Binder design against a bacterial DUF3303 domain-containing protein

Target sequence: MTMYICHFTCNPAMWPVEHEDQIRVWRSMVKDADMLVEGEGPVKFTGWISNTEGYALLEAKSKNEVIQLCARFWPYFYNDIREIVPTHEAGDAILAGAKEGWE

Starting binder, a 92-residue minibinder: ETYLETVKKIYDELVANGGDVEYVESLLKKYDISSSDFAVDFVNDFAADADKEVAKLVARLMKKYKMKNALRALLEEVSEELAKEIEEDLKN

Modelled complex:
């Protein structure tokens, strides 16, 4: 299992013009996100930093699984998906590399 | 195969065979789908016209996994009549 962070952003080119349609898109995204973080699945956390963007943390077998899950939100949201390393693992690597540089 | 195709296979097996929450869990494992992914697609694509007994089984699954948001969304998608039946079923 690998950890991913997804930065999701509203797609301005495809964002609905009519306010009622914008509400439907936001409602759909929020509804799906609220269900995806429950139970047992790859999505571990979602949070919004504004009305147009937010972050999700995922634990999945591959980036392809994350892409497949995020594709349900296309075309209204862009997803920038990056692998992240848990602090303990990253810390071991950082300290190993730093010790080499000091010798 | 898409998540939607997988959820349809599970739905069809539940309609055909019935079962309990443990049977639903065995199908999720058989088809390698998480309870979260199953719940989203069930609510969005199947719930409005779902078989009553299958909807009750899925609601029991959601209760077991403490999926409050999914259960609320399910109750909003089904008929008022079925929502009342689900709520009564979950009390027992």
């Amino acid at each position: 299992m690998t950890m991913y962070i997804c930065h999701f952003t509203c797609n301005p080119a495809m964002w609905p013009v009519e306010h009622e349609d914008q509400i439907r898109v936001w409602r759909s995204m929020v509804k799906d996100a609220d269900m995806l973080v429950e139970g047992e699945g790859p999505v571990k956390f979602t949070g919004w930093i504004s009305n147009t963007e937010g972050y999700a943390l995922l634990e999945a077998k591959s980036k392809n699984e994350v892409i497949q899950l995020c594709a349900r939100f296309w075309p209204y949201f862009y997803n920038d998906i990056r692998e992240i390393v848990p602090t303990h693992e990253a810390g071991d690597a950082i300290l190993a590399g730093a010790k080499e540089g000091w010798e | 195969e898409t998540y939607l195709e997988t959820v349809k296979k599970i739905y069809d097996e539940l309609v055909a065979n019935g079962g309990d929450v443990e049977y639903v869990e065995s199908l999720l494992k058989k088809y390698d789908i998480s309870s979260s992914d199953f719940a989203v697609d069930f609510v969005n694509d199947f719930a409005a016209d779902a078989d009553k007994e299958v909807a009750k089984l899925v609601a029991r699954l959601m209760k077991k996994y403490k999926m409050k948001n999914a259960l609320r969304a399910l109750l909003e998608e089904v008929s008022e009549e079925l929502a009342k039946e689900i709520e009564e079923d979950l009390k027992n």

All structures here are models, and every effect on binding comes from a computed assessment of the interface rather than from an experiment.

Round 1. The edit is S to L at position 34, in a binder loop, where the serine hydrogen-bonds to the backbone of target E40. Predicted binding is much weaker, and the edit is dropped. The model cannot place the variant on the target with confidence. Leucine is bulkier and wholly nonpolar, so it probably makes a poor neighbour for the polar backbone of this target loop.

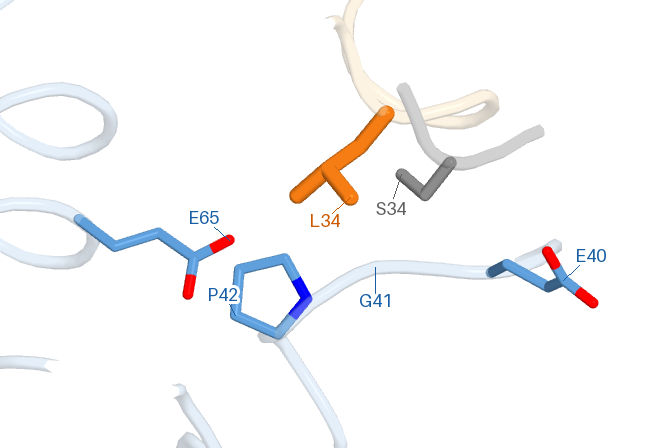
S to L at binder position 34 near target E40, G41, P42 and E65, with the old side chain gray, the new one orange and target residues blue. Throughout, dashed lines are the polar contacts of just the one model drawn; a bond that most other predictions lack is treated as absent in the text.

Round 2. In binder helix 3, V40 packs against target M35 and L36. Changing V to L at position 40 leaves predicted binding about the same, so valine stays. The leucine lies against target D32, L36 and R72, and binder Y3 gains a contact with target R72. The site appears to have room for a slightly longer hydrophobic side chain without rewarding it.

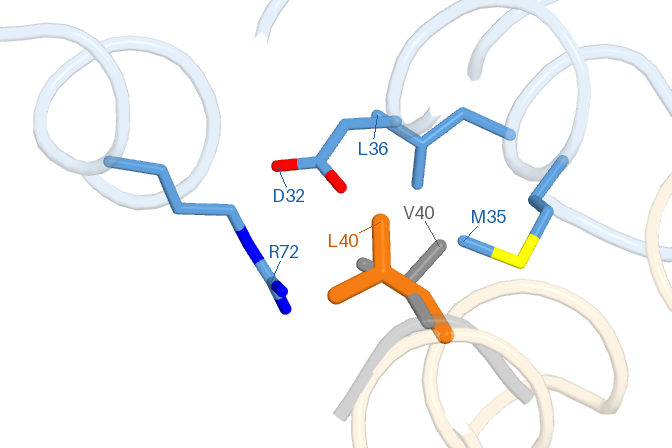
V to L at binder position 40, with target D32, M35, L36 and R72.

Round 3. The edit is T to N at position 2, near the binder's N terminus, where threonine only grazes target Q68. The model sees no real difference in binding, and the edit is not kept. Asparagine grazes the same residue, as might be expected when one small polar side chain replaces another at the edge of an interface.

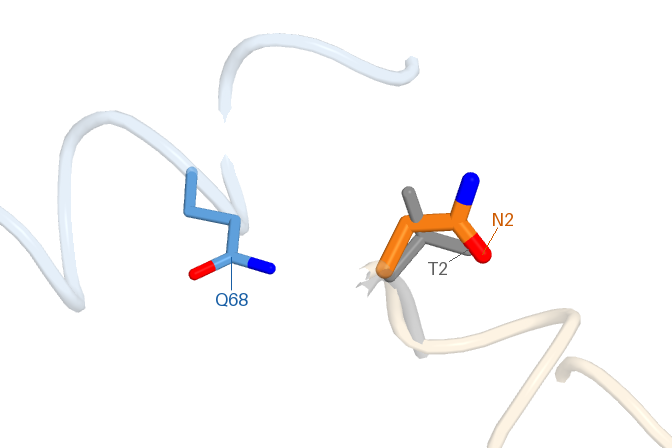
T to N at binder position 2, with target Q68.

Round 4. Binder N44, in helix 3, hydrogen-bonds to target D32. With N to Y at position 44, the design is far less likely to bind, by the model, and asparagine stays. No reliable bound structure emerges. A compact amide is well suited to donating a hydrogen bond to aspartate, whereas a tyrosine ring probably crowds the target helix and holds its hydroxyl too far out to substitute.

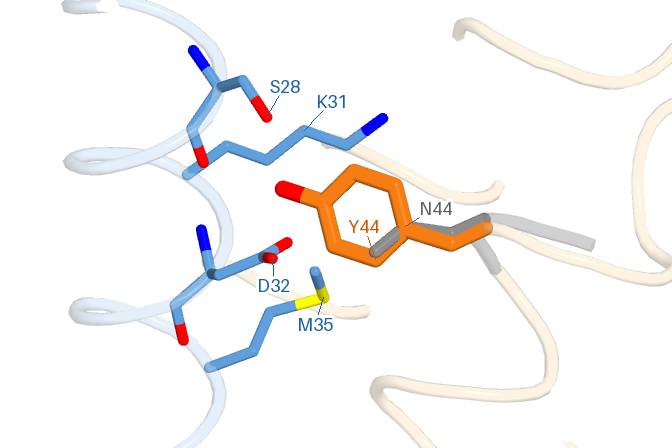
N to Y at binder position 44, with the variant laid onto the earlier design's pose near target S28, K31, D32 and M35.

Round 5. The edit is Y to S at position 65, in binder helix 4, where the ring rests on target G39 and E40. The result is a large predicted loss, and the edit is discarded. The variant's placement is too uncertain to read contacts from. Glycine leaves its backbone open for a flat ring to cover, and serine is likely too small to do this. The tyrosine may also support the binder's own fold.

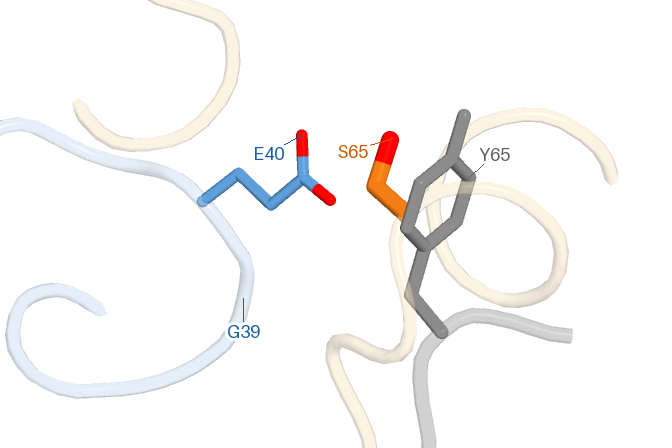
Y to S at binder position 65, with target G39 and E40.

Round 6. Binder S35, in helix 3, hydrogen-bonds to the backbone of target E40 through both its own backbone and its hydroxyl. After S to Y at position 35, predicted binding is far weaker, so serine is retained. The model finds no convincing way to dock the variant. Backbone pairing requires the chains to come close together, which a large ring probably prevents.

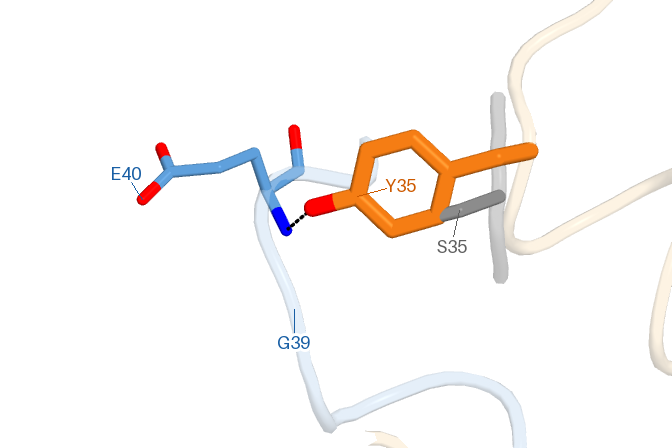
S to Y at binder position 35, with target G39 and E40.

Round 7. The edit is E to S at position 1, the binder's first residue, which just brushes target Q68. Predicted binding is stronger, and this becomes the best design so far. The serine has no lasting contact with the target, but neighbouring binder T2 now packs on target Q68 and hydrogen-bonds to target R72. The benefit seems indirect: a smaller, uncharged side chain may let the end of the chain settle differently.

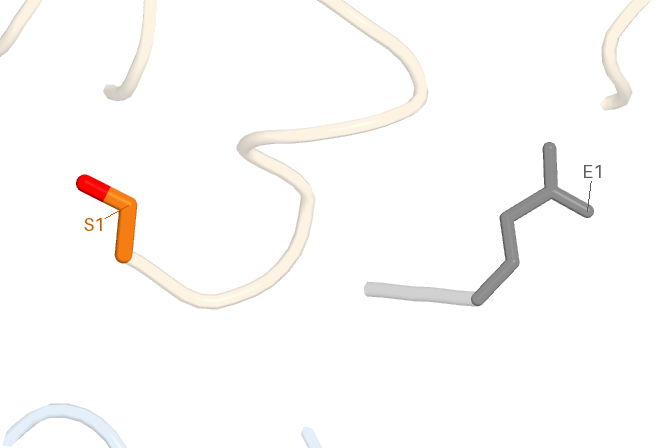
E to S at binder position 1, with the old binder laid onto the new pose and no target residue close enough to draw.

Round 8. The edit is S to D at position 34, replacing the binder loop serine that hydrogen-bonds to the backbone of target E40. This gives a predicted loss and is not carried forward. The aspartate packs on target E40 and G41, close to the like charge of target E65. Hydrogen bonds from binder T2 to target R72 and from binder S36 to the backbone of target E38 also disappear. Losing these bonds may matter as much as any charge repulsion.

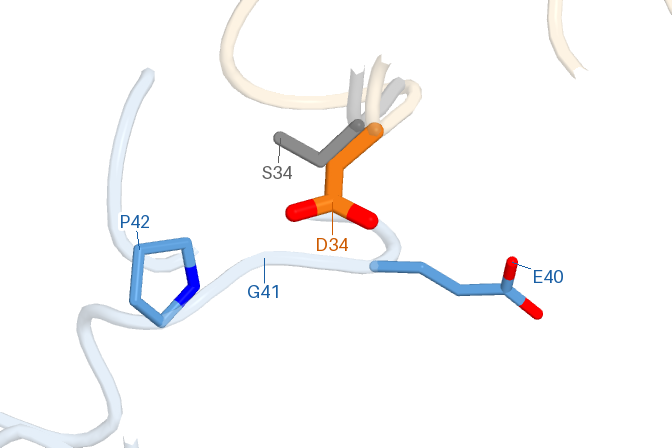
S to D at binder position 34, with target E40, G41 and P42.

Round 9. In the best design so far, Y3 of binder helix 1 lightly touches target Q68 and R72. Y to F at position 3 makes no clear difference to predicted binding, and tyrosine stays. Phenylalanine packs on target Q68 and L69, while binder S36 loses its backbone pairing with target E40. These changes may offset each other, and the tyrosine hydroxyl appears dispensable.

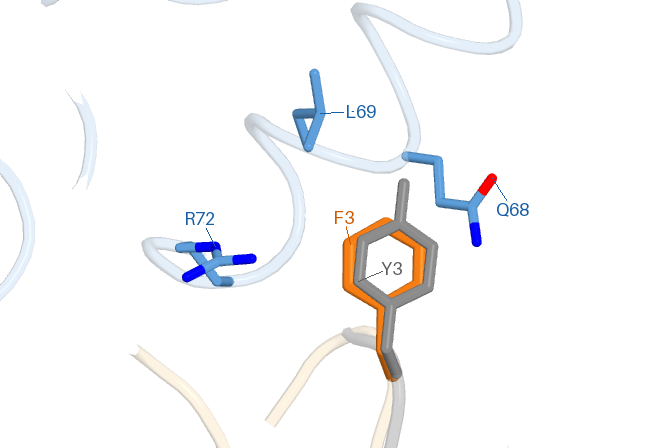
Y to F at binder position 3, with target Q68, L69 and R72.

Round 10. The edit is D to V at position 37, in binder helix 3, where the aspartate makes only glancing contact with target L36, P42, L69 and R72. The design is much more likely to bind, by the model, and becomes the best design so far, carrying both S1 and V37. Valine touches the same residues just as lightly. Binder Y3 now packs on target L69, while binder T2 loses its contacts with target Q68 and R72, and binder S36 its hydrogen bond to the backbone of target E38. These shifts do not explain so large a gain. Apart from R72, the target residues around position 37 are nonpolar, so valine plausibly avoids the cost of stripping water from a charged group.

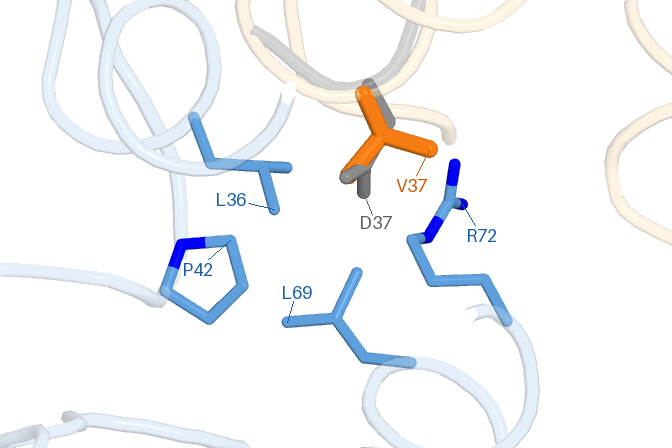
D to V at binder position 37, with target L36, P42, L69 and R72.

Round 11. Binder V43, in helix 3, packs against target M35. With V to A at position 43, predicted binding is weaker, and valine is kept. Alanine hardly reaches the methionine, and binder V40 loses its contact with target D32. A lone methyl group is probably too little to cover this hydrophobic spot.

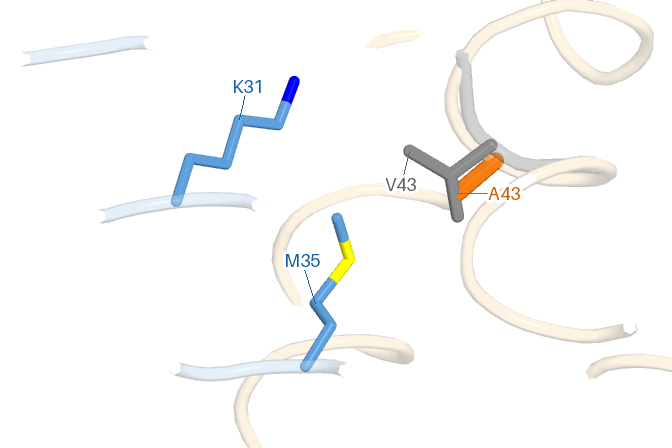
V to A at binder position 43, with target K31 and M35.

Round 12. The edit is M to L at position 67, a binder loop residue lying against target E38 and G39. By the model, the variant is less likely to bind, so it is set aside. Leucine keeps the contact with target E38 but not G39. Binder S35 loses its hydrogen bonds to target E40 and binder S36 its packing on target L36, although binder V37 now packs on target P42 and L69. Flexible, unbranched methionine may follow the target loop in a way that leucine cannot without shifting helix 3.

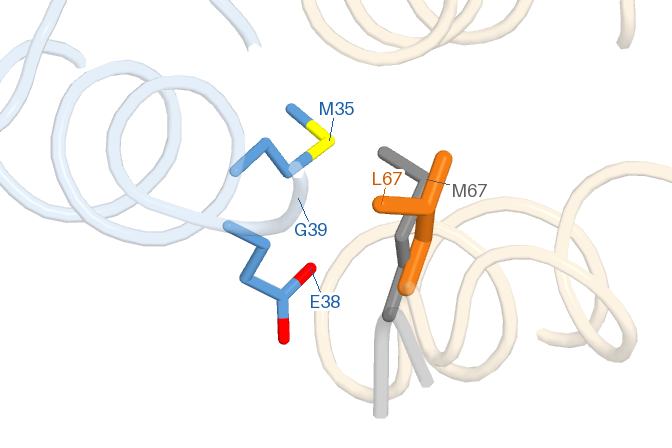
M to L at binder position 67, with target M35, E38 and G39.

Round 13. T to N at position 2 is tried again, now with S1 and V37 in place and the binder's threonine skimming target Q68. Predicted binding is essentially unchanged, and threonine stays. The backbone of the new asparagine hydrogen-bonds to target Q68, but a bond at the exposed end of a chain competes with water and probably adds little.

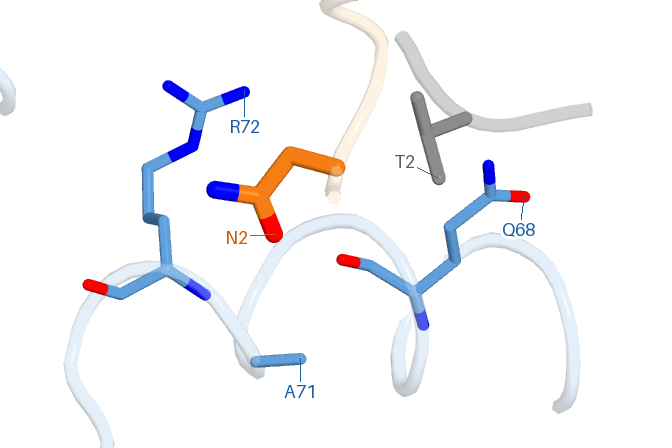
T to N at binder position 2, with the old binder laid onto the new pose near target Q68, A71 and R72.

Round 14. Binder V40 now packs on target D32, M35 and L36, and the edit is V to R at position 40. A predicted loss follows, and the edit is dropped. Arginine keeps those contacts and forms a salt bridge with target D32, and binder V37 gains packing on target P42. However, the new positive charge sits close to target R72. Since leucine is tolerated here, the likely problem is placing a charge on a hydrophobic patch beside another arginine.

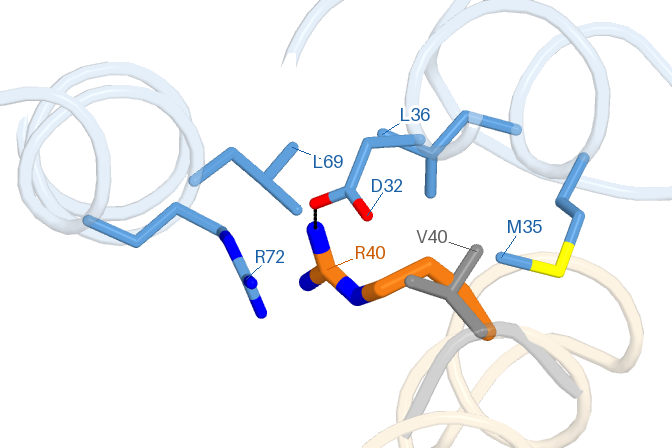
V to R at binder position 40, with target D32, M35, L36, L69 and R72.

Round 15. The edit is D to G at position 49, in a binder loop with no persistent contact with the target at this residue. Predicted binding holds steady, and the edit is not adopted. Glycine makes no lasting contact either, which suggests that this side chain matters little to the interface.

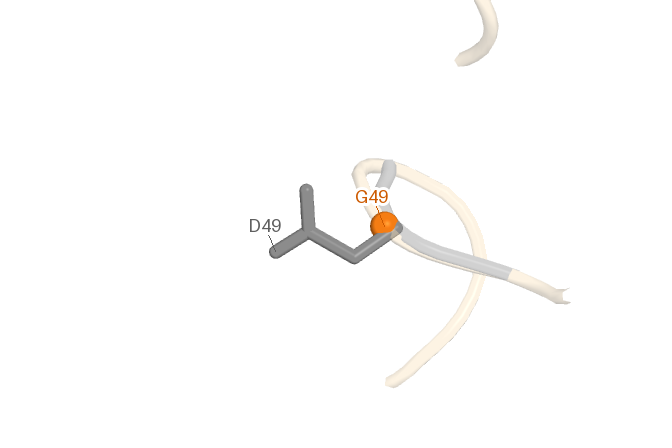
D to G at binder position 49, with no target residue close enough to draw.

Round 16. In binder helix 3, D41 forms a salt bridge with target R72. D to Y at position 41 brings neither a predicted gain nor a loss, so aspartate remains. The tyrosine packs on target R72 instead. New hydrogen bonds join the backbone of binder Y3 to target Q68, and binder S36 to the backbone of target E40, while binder V37 packs on target P42. Aromatic rings pair well with arginine, and this, with the other new contacts, may make up for the salt bridge.

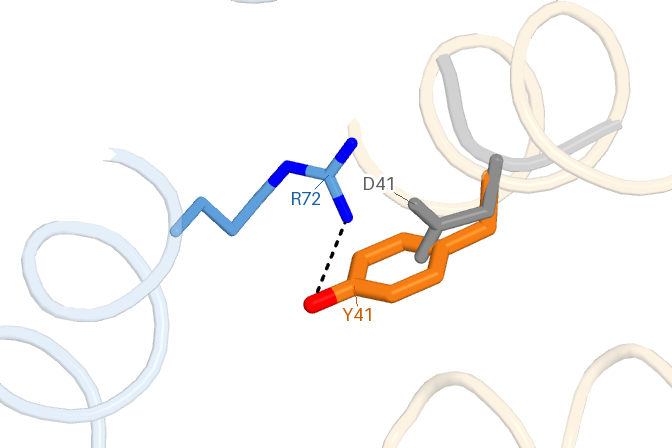
D to Y at binder position 41, with target R72.

Round 17. S to D at position 34 is repeated on the best design so far, in which the binder's serine only brushes target E40, G41 and P42. This time predicted binding stays about level, and serine is kept. Aspartate packs on those residues, again near the negative charge of target E65, and binder S36 gains a hydrogen bond to the backbone of target E40. The contrast with round 8 may arise because the serine no longer has a hydrogen bond to lose. The effect of this edit seems to depend on the surrounding design.

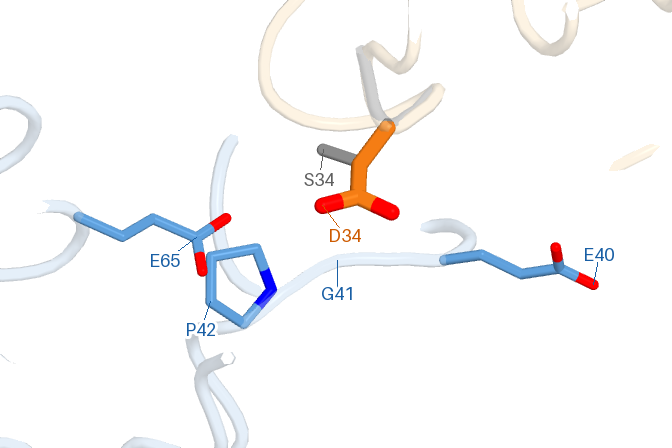
S to D at binder position 34, with target E40, G41, P42 and E65.

The best design overall comes from round 10 and carries E to S at position 1 and D to V at position 37. Its predicted binding is much stronger than that of the starting binder, and its interface is modelled with confidence.

Final sequence: STYLETVKKIYDELVANGGDVEYVESLLKKYDISSSVFAVDFVNDFAADADKEVAKLVARLMKKYKMKNALRALLEEVSEELAKEIEEDLKN

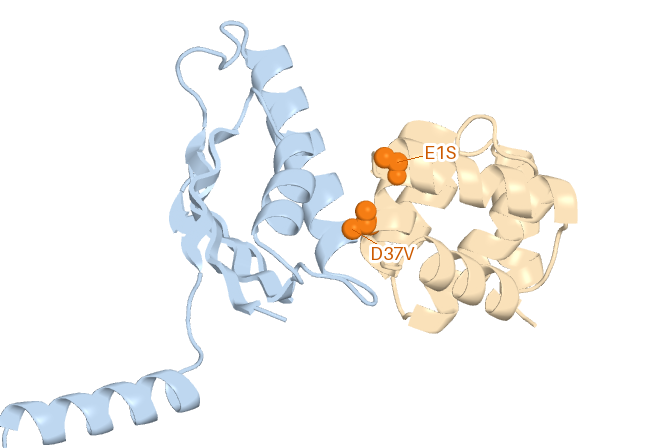
The whole final complex, with the target pale blue, the binder pale orange and the side chains that differ from the start as orange spheres.

The predictions favor a binder that fits closely against the target loop from E38 to P42. That calls for a small serine at binder position 35, which pairs with the backbone of target E40, as binder S36 also does. The loop is covered by a tyrosine ring at binder position 65 and a flexible methionine at 67. Binder K68, N69 and A70 hydrogen-bond to target E38, and binder D32 and E77 form salt bridges with target K61 and K31 respectively, though no edit tests these residues.

Around target M35, L36 and L69, the predictions favor medium-sized hydrophobic side chains: valine at binder positions 37 and 43, and valine or leucine at 40. Binder position 44 suits a compact hydrogen-bond donor facing target D32. Position 41 can meet target R72 with either an acid or an aromatic ring, position 3 accepts tyrosine or phenylalanine, and position 1 does better with serine than with glutamate.

The model disfavors large rings at binder positions 35 and 44, shrinking the side chain at 43 or 65, and leucine at 34 or 67. Aspartate at 34 is at best neutral. Charges over the hydrophobic patch, such as aspartate at 37 or arginine at 40, are best avoided, even when they offer a salt bridge.